# Changing a nanobody at its interface with a bacterial restriction endonuclease

The target is a bacterial restriction endonuclease, or possibly one domain of it: MKNYVEKTIIGKVNEMLSRKKKQKFVWNDSIYEDLKIYLSIDERGQLGEEIIYDICKDISGLNIEYDSSVTDNEKGYDIIINNKKVEVKTATITSGSGMFQHEHLEAQRDYDYILFLDIAPNEVFLTLTKKQDVMWRRKKGDPANKTAIHRRPNGDYKCDFTIKHIKNNGIPKFRNFKTSQIKIKQDIINIIKHIL

The starting binder is this nanobody: DVQLVESGGGVVQPGGSLRLSCVASGYTSSLFATGWYRQAPGKEREKVAHIFFRGITFYADSAKGRFTISRDESKNTVYLQMNSLRPEDTAAYYCRAGFLATFRAYWGQGTLVTVSS

The two are predicted to dock like this:
Amino acid sequence: MKNYVEKTIIGKVNEMLSRKKKQKFVWNDSIYEDLKIYLSIDERGQLGEEIIYDICKDISGLNIEYDSSVTDNEKGYDIIINNKKVEVKTATITSGSGMFQHEHLEAQRDYDYILFLDIAPNEVFLTLTKKQDVMWRRKKGDPANKTAIHRRPNGDYKCDFTIKHIKNNGIPKFRNFKTSQIKIKQDIINIIKHIL
Amino acid sequence: DVQLVESGGGVVQPGGSLRLSCVASGYTSSLFATGWYRQAPGKEREKVAHIFFRGITFYADSAKGRFTISRDESKNTVYLQMNSLRPEDTAAYYCRAGFLATFRAYWGQGTLVTVSS
């Protein structure tokens, strides 16, 4: 009895270790490796806000306001761009499942737009959406769970997606997301000026 | 184009000190992550020290307590103060920097540090 249970557990552990060796996304030698390895989730979030501010602060025709000393809880948003209140969510892609994970989204906070800054080892994506265009809840007549983002028991939201999701316009709950792959600074300027 | 220029290498006796500098040019954006790497003959390149936004730092075990990384954002310069140098610190030292707004990292050409009696 004891030996059977031990062998079963060892077998499941070995299976899990074998799956982890086949990572979908490899960070070794990525220019973003240090960001993934050395920064906490909160520090990466702060860095994401500062990246957006630094890019936008000198762009002609953009009005930008940012104060890193004031917490999100106090004002409900991270940055103002062209008089729009913007919530910034920063994620690094998970090595195994290939997900950008965005937690603690709050539908009732005082912001107008969500900006997702999503970092993979060799790719960066910026996604913008209006708060009012987010699929916070299933509308009457919609299929269950496939048309709204995930609401957690505590009342906040989780909005996870893959690179394939944001490149594919056919996903109902993401249909109002506007995504650009970012290769140069101008790509960020273009999407920001177009939407904000 | 972005260029990283290291300086401050040289020959020093064991127990001595050197200060390496890495000056970035060709961009106006702030550095978001900068690190020092080293490579001794016949060995793999290894990380030595890193500095991130807001001054968060990391040191390899071999450098802790002896080396200090710092940044002067007004000059786009990162420093590595190396104290209590040992013969095993002998290597070519390389700066690697990532800039906000380009999403690229860049390497310097390296500066040689030799620690010998």

The site combines the target's nonpolar Y32, L47, I51 and V124 with acidic D34, E43 and E50, and is met mainly by the binder's CDR2 and CDR3 loops. Numbering runs sequentially along each chain, not by an antibody scheme. All structures and binding effects here are computed rather than measured.

## S to G at position 30, L to I at 100, A to I at 101 and F to Y at 103

For binding to the target, these changes are predicted to be beneficial, and the mutant becomes the running best.

In CDR1, G30 forms a backbone hydrogen bond to target D54, which serine only grazed. In CDR3, I100 keeps leucine's contact with target I51 and adds Y32, I119 and V124. I101 reaches target I55 and I188, while Y103 stays on target Y32 but trades V124 and I182 for N122, E123 and K183. Fuller nonpolar packing may help, though no single change can be credited.

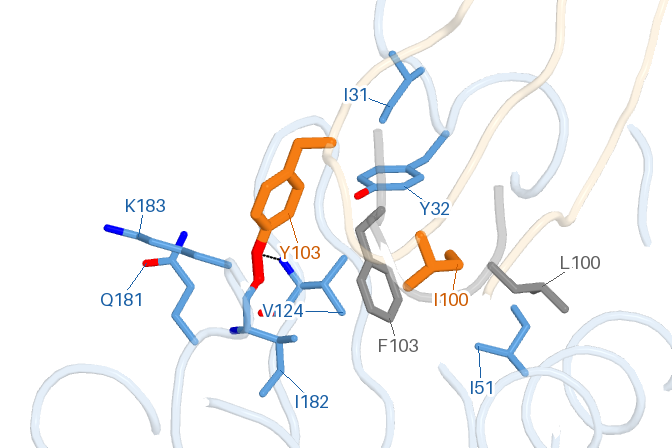
F to Y at 103 and L to I at 100 near target Y32, I51 and V124, with old side chains gray, new ones orange and target residues blue. These views use one predicted model apiece and draw its polar contacts as dashes; the text goes by what most predictions agree on, which may be fewer bonds.

## S to I at position 29

Consider S to I at position 29. Relative to the running best, predicted affinity is sharply lowered.

S29 lies against target D54 and I55, whereas the mutant has no reliable pose. Isoleucine may be too bulky beside the aspartate.

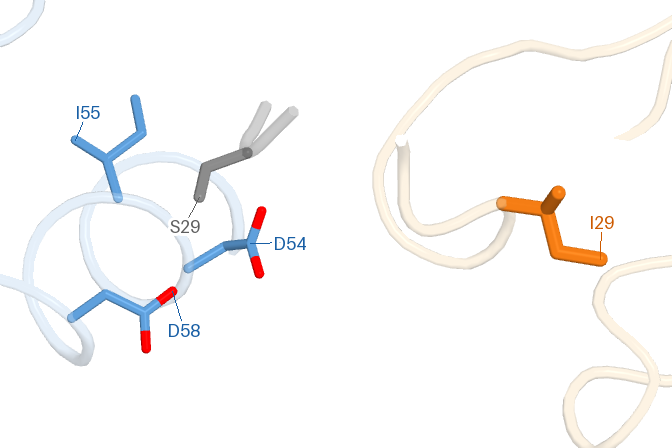
S to I at 29, overlaid on the earlier pose beside target D54, I55 and D58.

## R to H at position 54 and I to Y at 100

These changes greatly loosen the binder's predicted grip, and no convincing pose emerges.

In CDR2, R54 forms a salt bridge with target E50, which a shorter, mostly neutral histidine is unlikely to keep. Tyrosine may also crowd the patch that I100 covers.

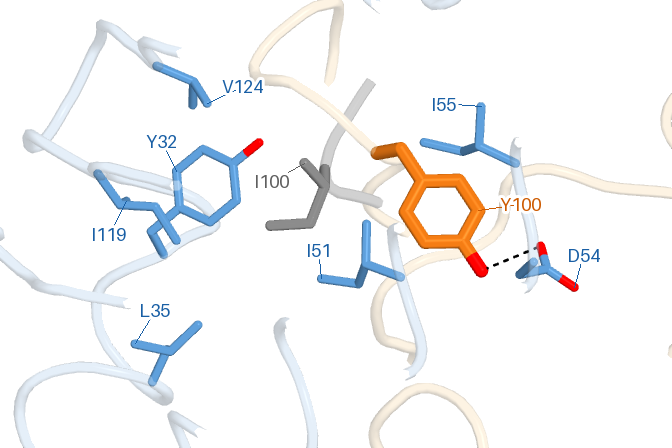
I to Y at 100 among target Y32, I51, I119 and V124.

## L to R at position 31 and Y to K at 103

The modelled interface after these changes is plausibly far less stable, and the binder cannot be placed with confidence.

L31 only brushes target D54, but Y103 packs against target Y32 and K183. Lysine there might be repelled by K183, although the arginine could also be responsible.

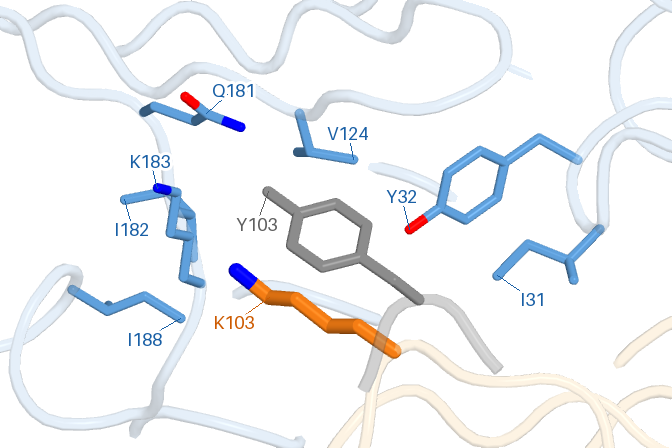
Y to K at 103, overlaid on the earlier pose near target Y32 and K183.

## Y to W at position 103 and A to S at 105

For binding, this pair is predicted to be harmful.

W103 keeps target Y32 but leaves N122, E123 and K183 for I119 and V124. Position 105 hardly meets target I31 in either form. The pose shifts and binder S29 loses its packing, perhaps to accommodate the larger ring.

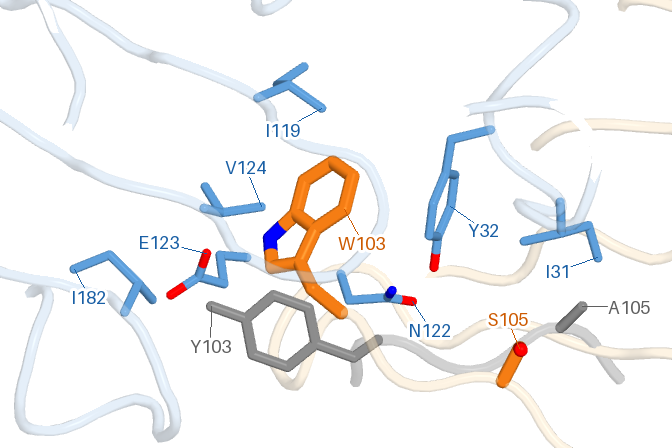
Y to W at 103 and A to S at 105 near target I31, Y32, I119 and V124.

## G to R at position 30, F to L at 32, H to F at 50 and I to F at 100

With these changes, predicted affinity falls far below the running best.

R30 gains a salt bridge to target D54, and F100 adds target L117. However, L32 loses target L35, F50 cannot make histidine's hydrogen bond to target D34, and binder I101 leaves target I188. The losses apparently outweigh the gains.

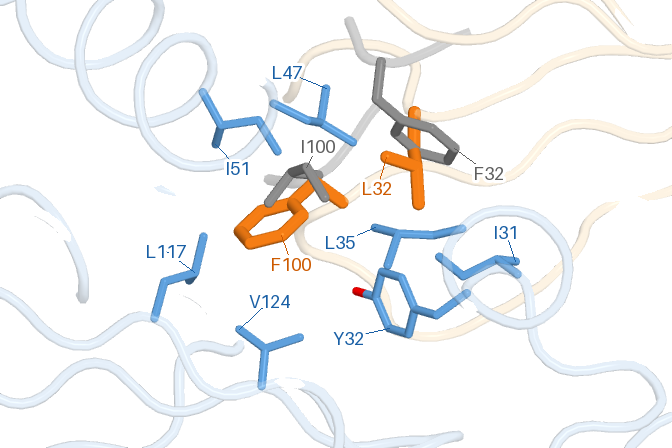
I to F at 100 and F to L at 32 near target Y32, L35, I51 and L117.

## Y to Q at position 103

The binder is altered by Y to Q at position 103. Its predicted grip is thereby tightened, making this mutant the running best.

Q103 retains packing on target Y32, E123 and K183, and adds hydrogen bonds to target Q181 and the backbone of I182. A slim, neutral amide seems to suit this polar edge, even though binder K47 loses its salt bridge to target D34.

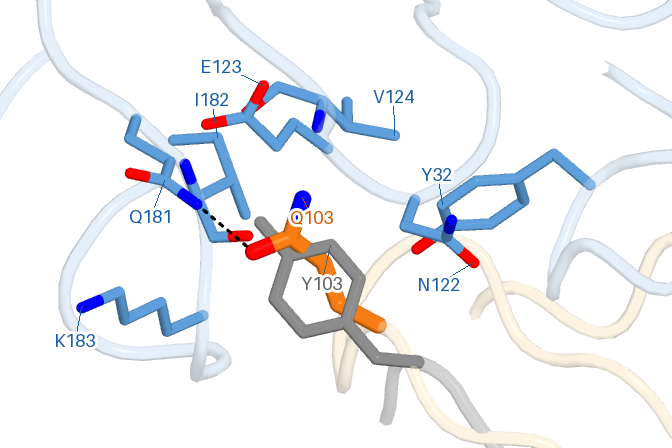
Y to Q at 103 beside target Y32, Q181, I182 and K183.

## F to V at position 58

After F to V at position 58, the modelled interface is plausibly less stable.

Both side chains pack on target Y38. Binder K47 regains its salt bridge to target D34, but binder R96 loses its own, and binder H50 leaves Y38. In this setting, the smaller residue may support its neighbours less well.

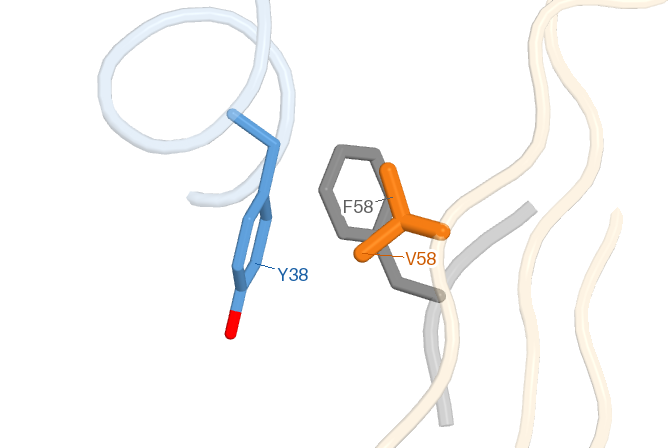
F to V at 58 against target Y38.

## R to K at position 104

For binding, R to K at position 104 is predicted to be inconsequential, so the running best stands.

Both residues merely skim target I31, and exchanging positive side chains at the periphery probably disturbs little.

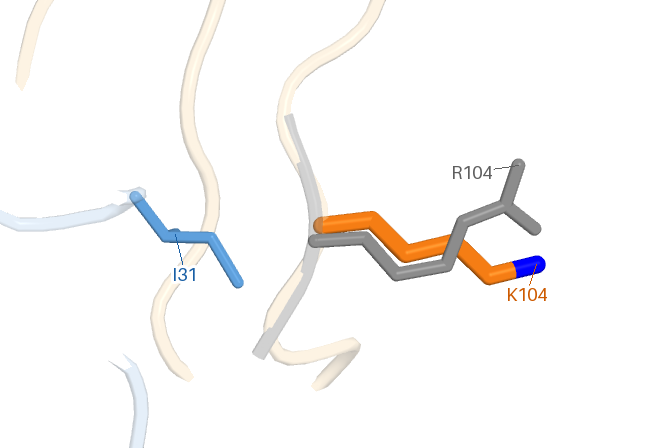
R to K at 104 near target I31.

## F to R at position 32 and F to S at 52

Consider this pair of changes. Predicted affinity is greatly lowered, with no dependable pose.

F32 covers target Y32 and L35, while F52 covers target D34, Y38 and L39. Replacing both rings with polar side chains probably strips away central packing.

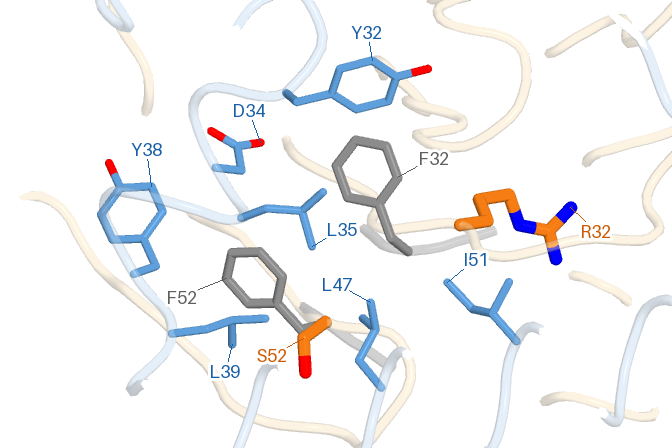
F to S at 52 and F to R at 32, overlaid on the earlier pose near target Y32, L35, Y38 and L39.

## F to L at position 52, R to N at 54, F to N at 58 and I to Y at 100

The binder's computed grip is much loosened by these changes.

L52 and N58 lose nearly all the packing their rings made. N54 keeps a hydrogen bond to target E50, but no salt bridge. Y100 leaves target V124 and hydrogen bonds to target D54, which apparently cannot offset a weakened CDR2.

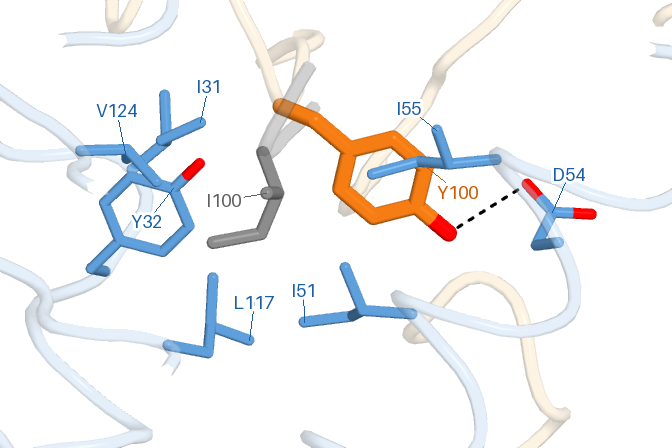
I to Y at 100 near target Y32, I51, D54 and V124.

## Y to F at position 27, S to V at 29, F to N at 53 and F to Y at 58

This mutant's modelled interface is plausibly less stable than that of the running best.

F27 grazes target K185, V29 moves from target D54 to I55 and K185, N53 keeps target L47 but loses E50, and Y58 stays on target Y38. Binder Q103 loses its hydrogen bond to target Q181 and nearby packing, which may explain the decline.

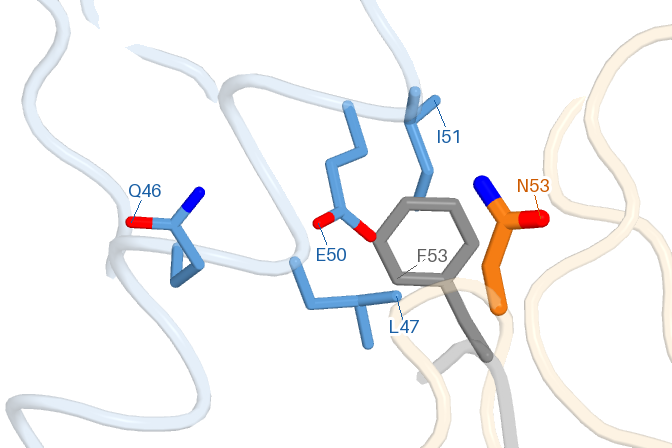
F to N at 53 beside target L47 and E50.

## F to I at position 52, R to E at 54, I to Y at 100 and Q to H at 103

These changes are predicted to be very harmful to binding, leaving no trustworthy pose.

E54 would put a negative charge beside target E50, but repulsion is only one possible cause, since the packing residues at 52 and 100 and the amide at 103 are replaced too.

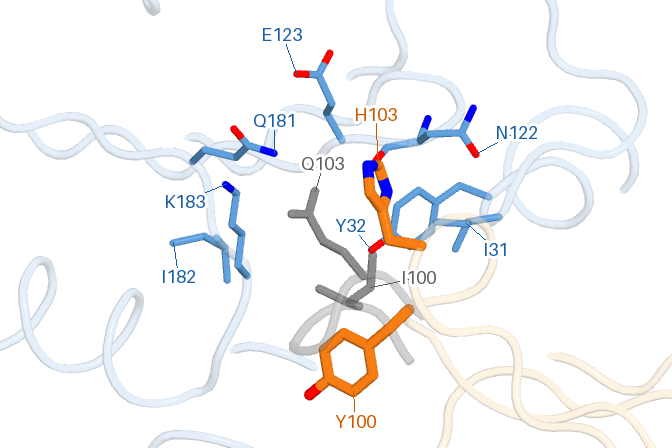
I to Y at 100 and Q to H at 103, overlaid on the earlier pose near target Y32, Q181 and I182.

## F to S at position 32, R to L at 54, I to L at 100 and Q to F at 103

Here predicted affinity is steeply lowered, and the pose is again uncertain.

L100 and F103 restore starting residues, S32 removes a ring from target Y32 and L35, and L54 cannot pair with the charge of target E50. Their effects cannot be separated.

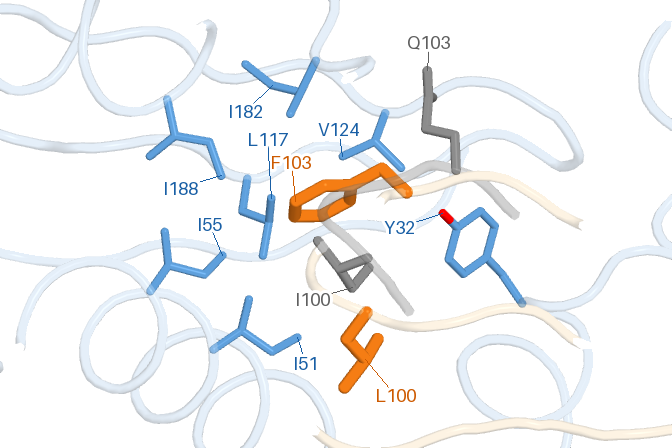
Q to F at 103 and I to L at 100 near target Y32, I51, V124 and I182.

## F to G at position 53 and F to V at 58

The binder is altered by these two CDR2 changes. Its predicted grip is thereby greatly tightened, and the mutant becomes the running best.

G53 gives up most of the ring's contact with target L47 and E50. V58 keeps target Y38 and now reaches K2 and Y4, with a backbone hydrogen bond to Y4. Binder S29 gains hydrogen bonds to target D58 and the backbone of D54.

Valine alone was unfavorable, so glycine makes the difference in this background, perhaps by letting CDR2 settle against the target's N-terminus. Glycine alone is untested.

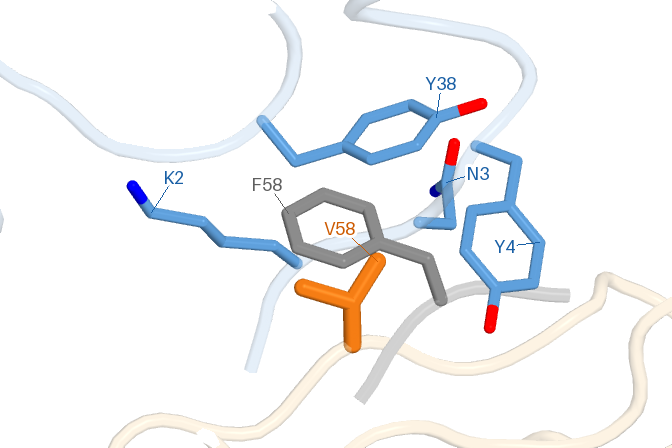
F to V at 58 beside target K2, Y4 and Y38.

## What this target wants from a binder

The best design overall carries G30, G53, V58, I100, I101 and Q103, and is predicted to bind far better than the start: DVQLVESGGGVVQPGGSLRLSCVASGYTSGLFATGWYRQAPGKEREKVAHIFGRGITVYADSAKGRFTISRDESKNTVYLQMNSLRPEDTAAYYCRAGFIITQRAYWGQGTLVTVSS

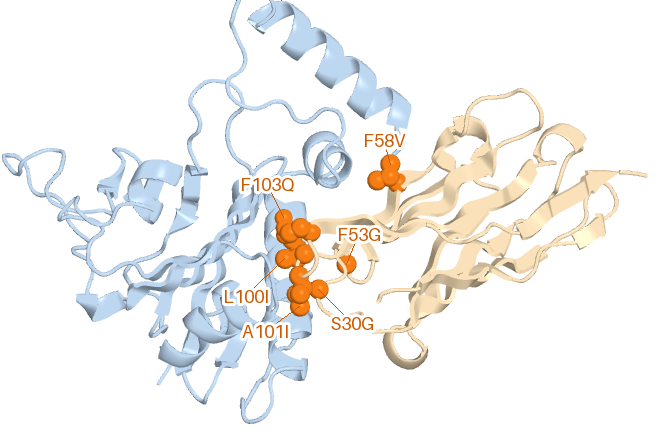
The final complex, with the target pale blue, the binder pale orange and side chains that differ from the start as orange spheres.

The predictions favor a nonpolar core, with binder F32 and I100 on target Y32 and I51, F52 on target L35, L39 and L47, and I101 on target I55 and I188. Around it, they favor small residues at 29 and 30 near target D54, H50 hydrogen bonding to target D34, and R54 beside target E50. Glutamine is preferred to tyrosine at 103, although in the final pose it retains only packing on target V124. G53 and V58 are favored together, with the binder's stretch from 58 to 64 lying along the target's N-terminus.

The predictions disfavor isoleucine at 29 and valine at 58 without G53. Mutants with rings at 100, or lacking F32, F52 or R54, also fare poorly, though each carries other changes that may share the blame.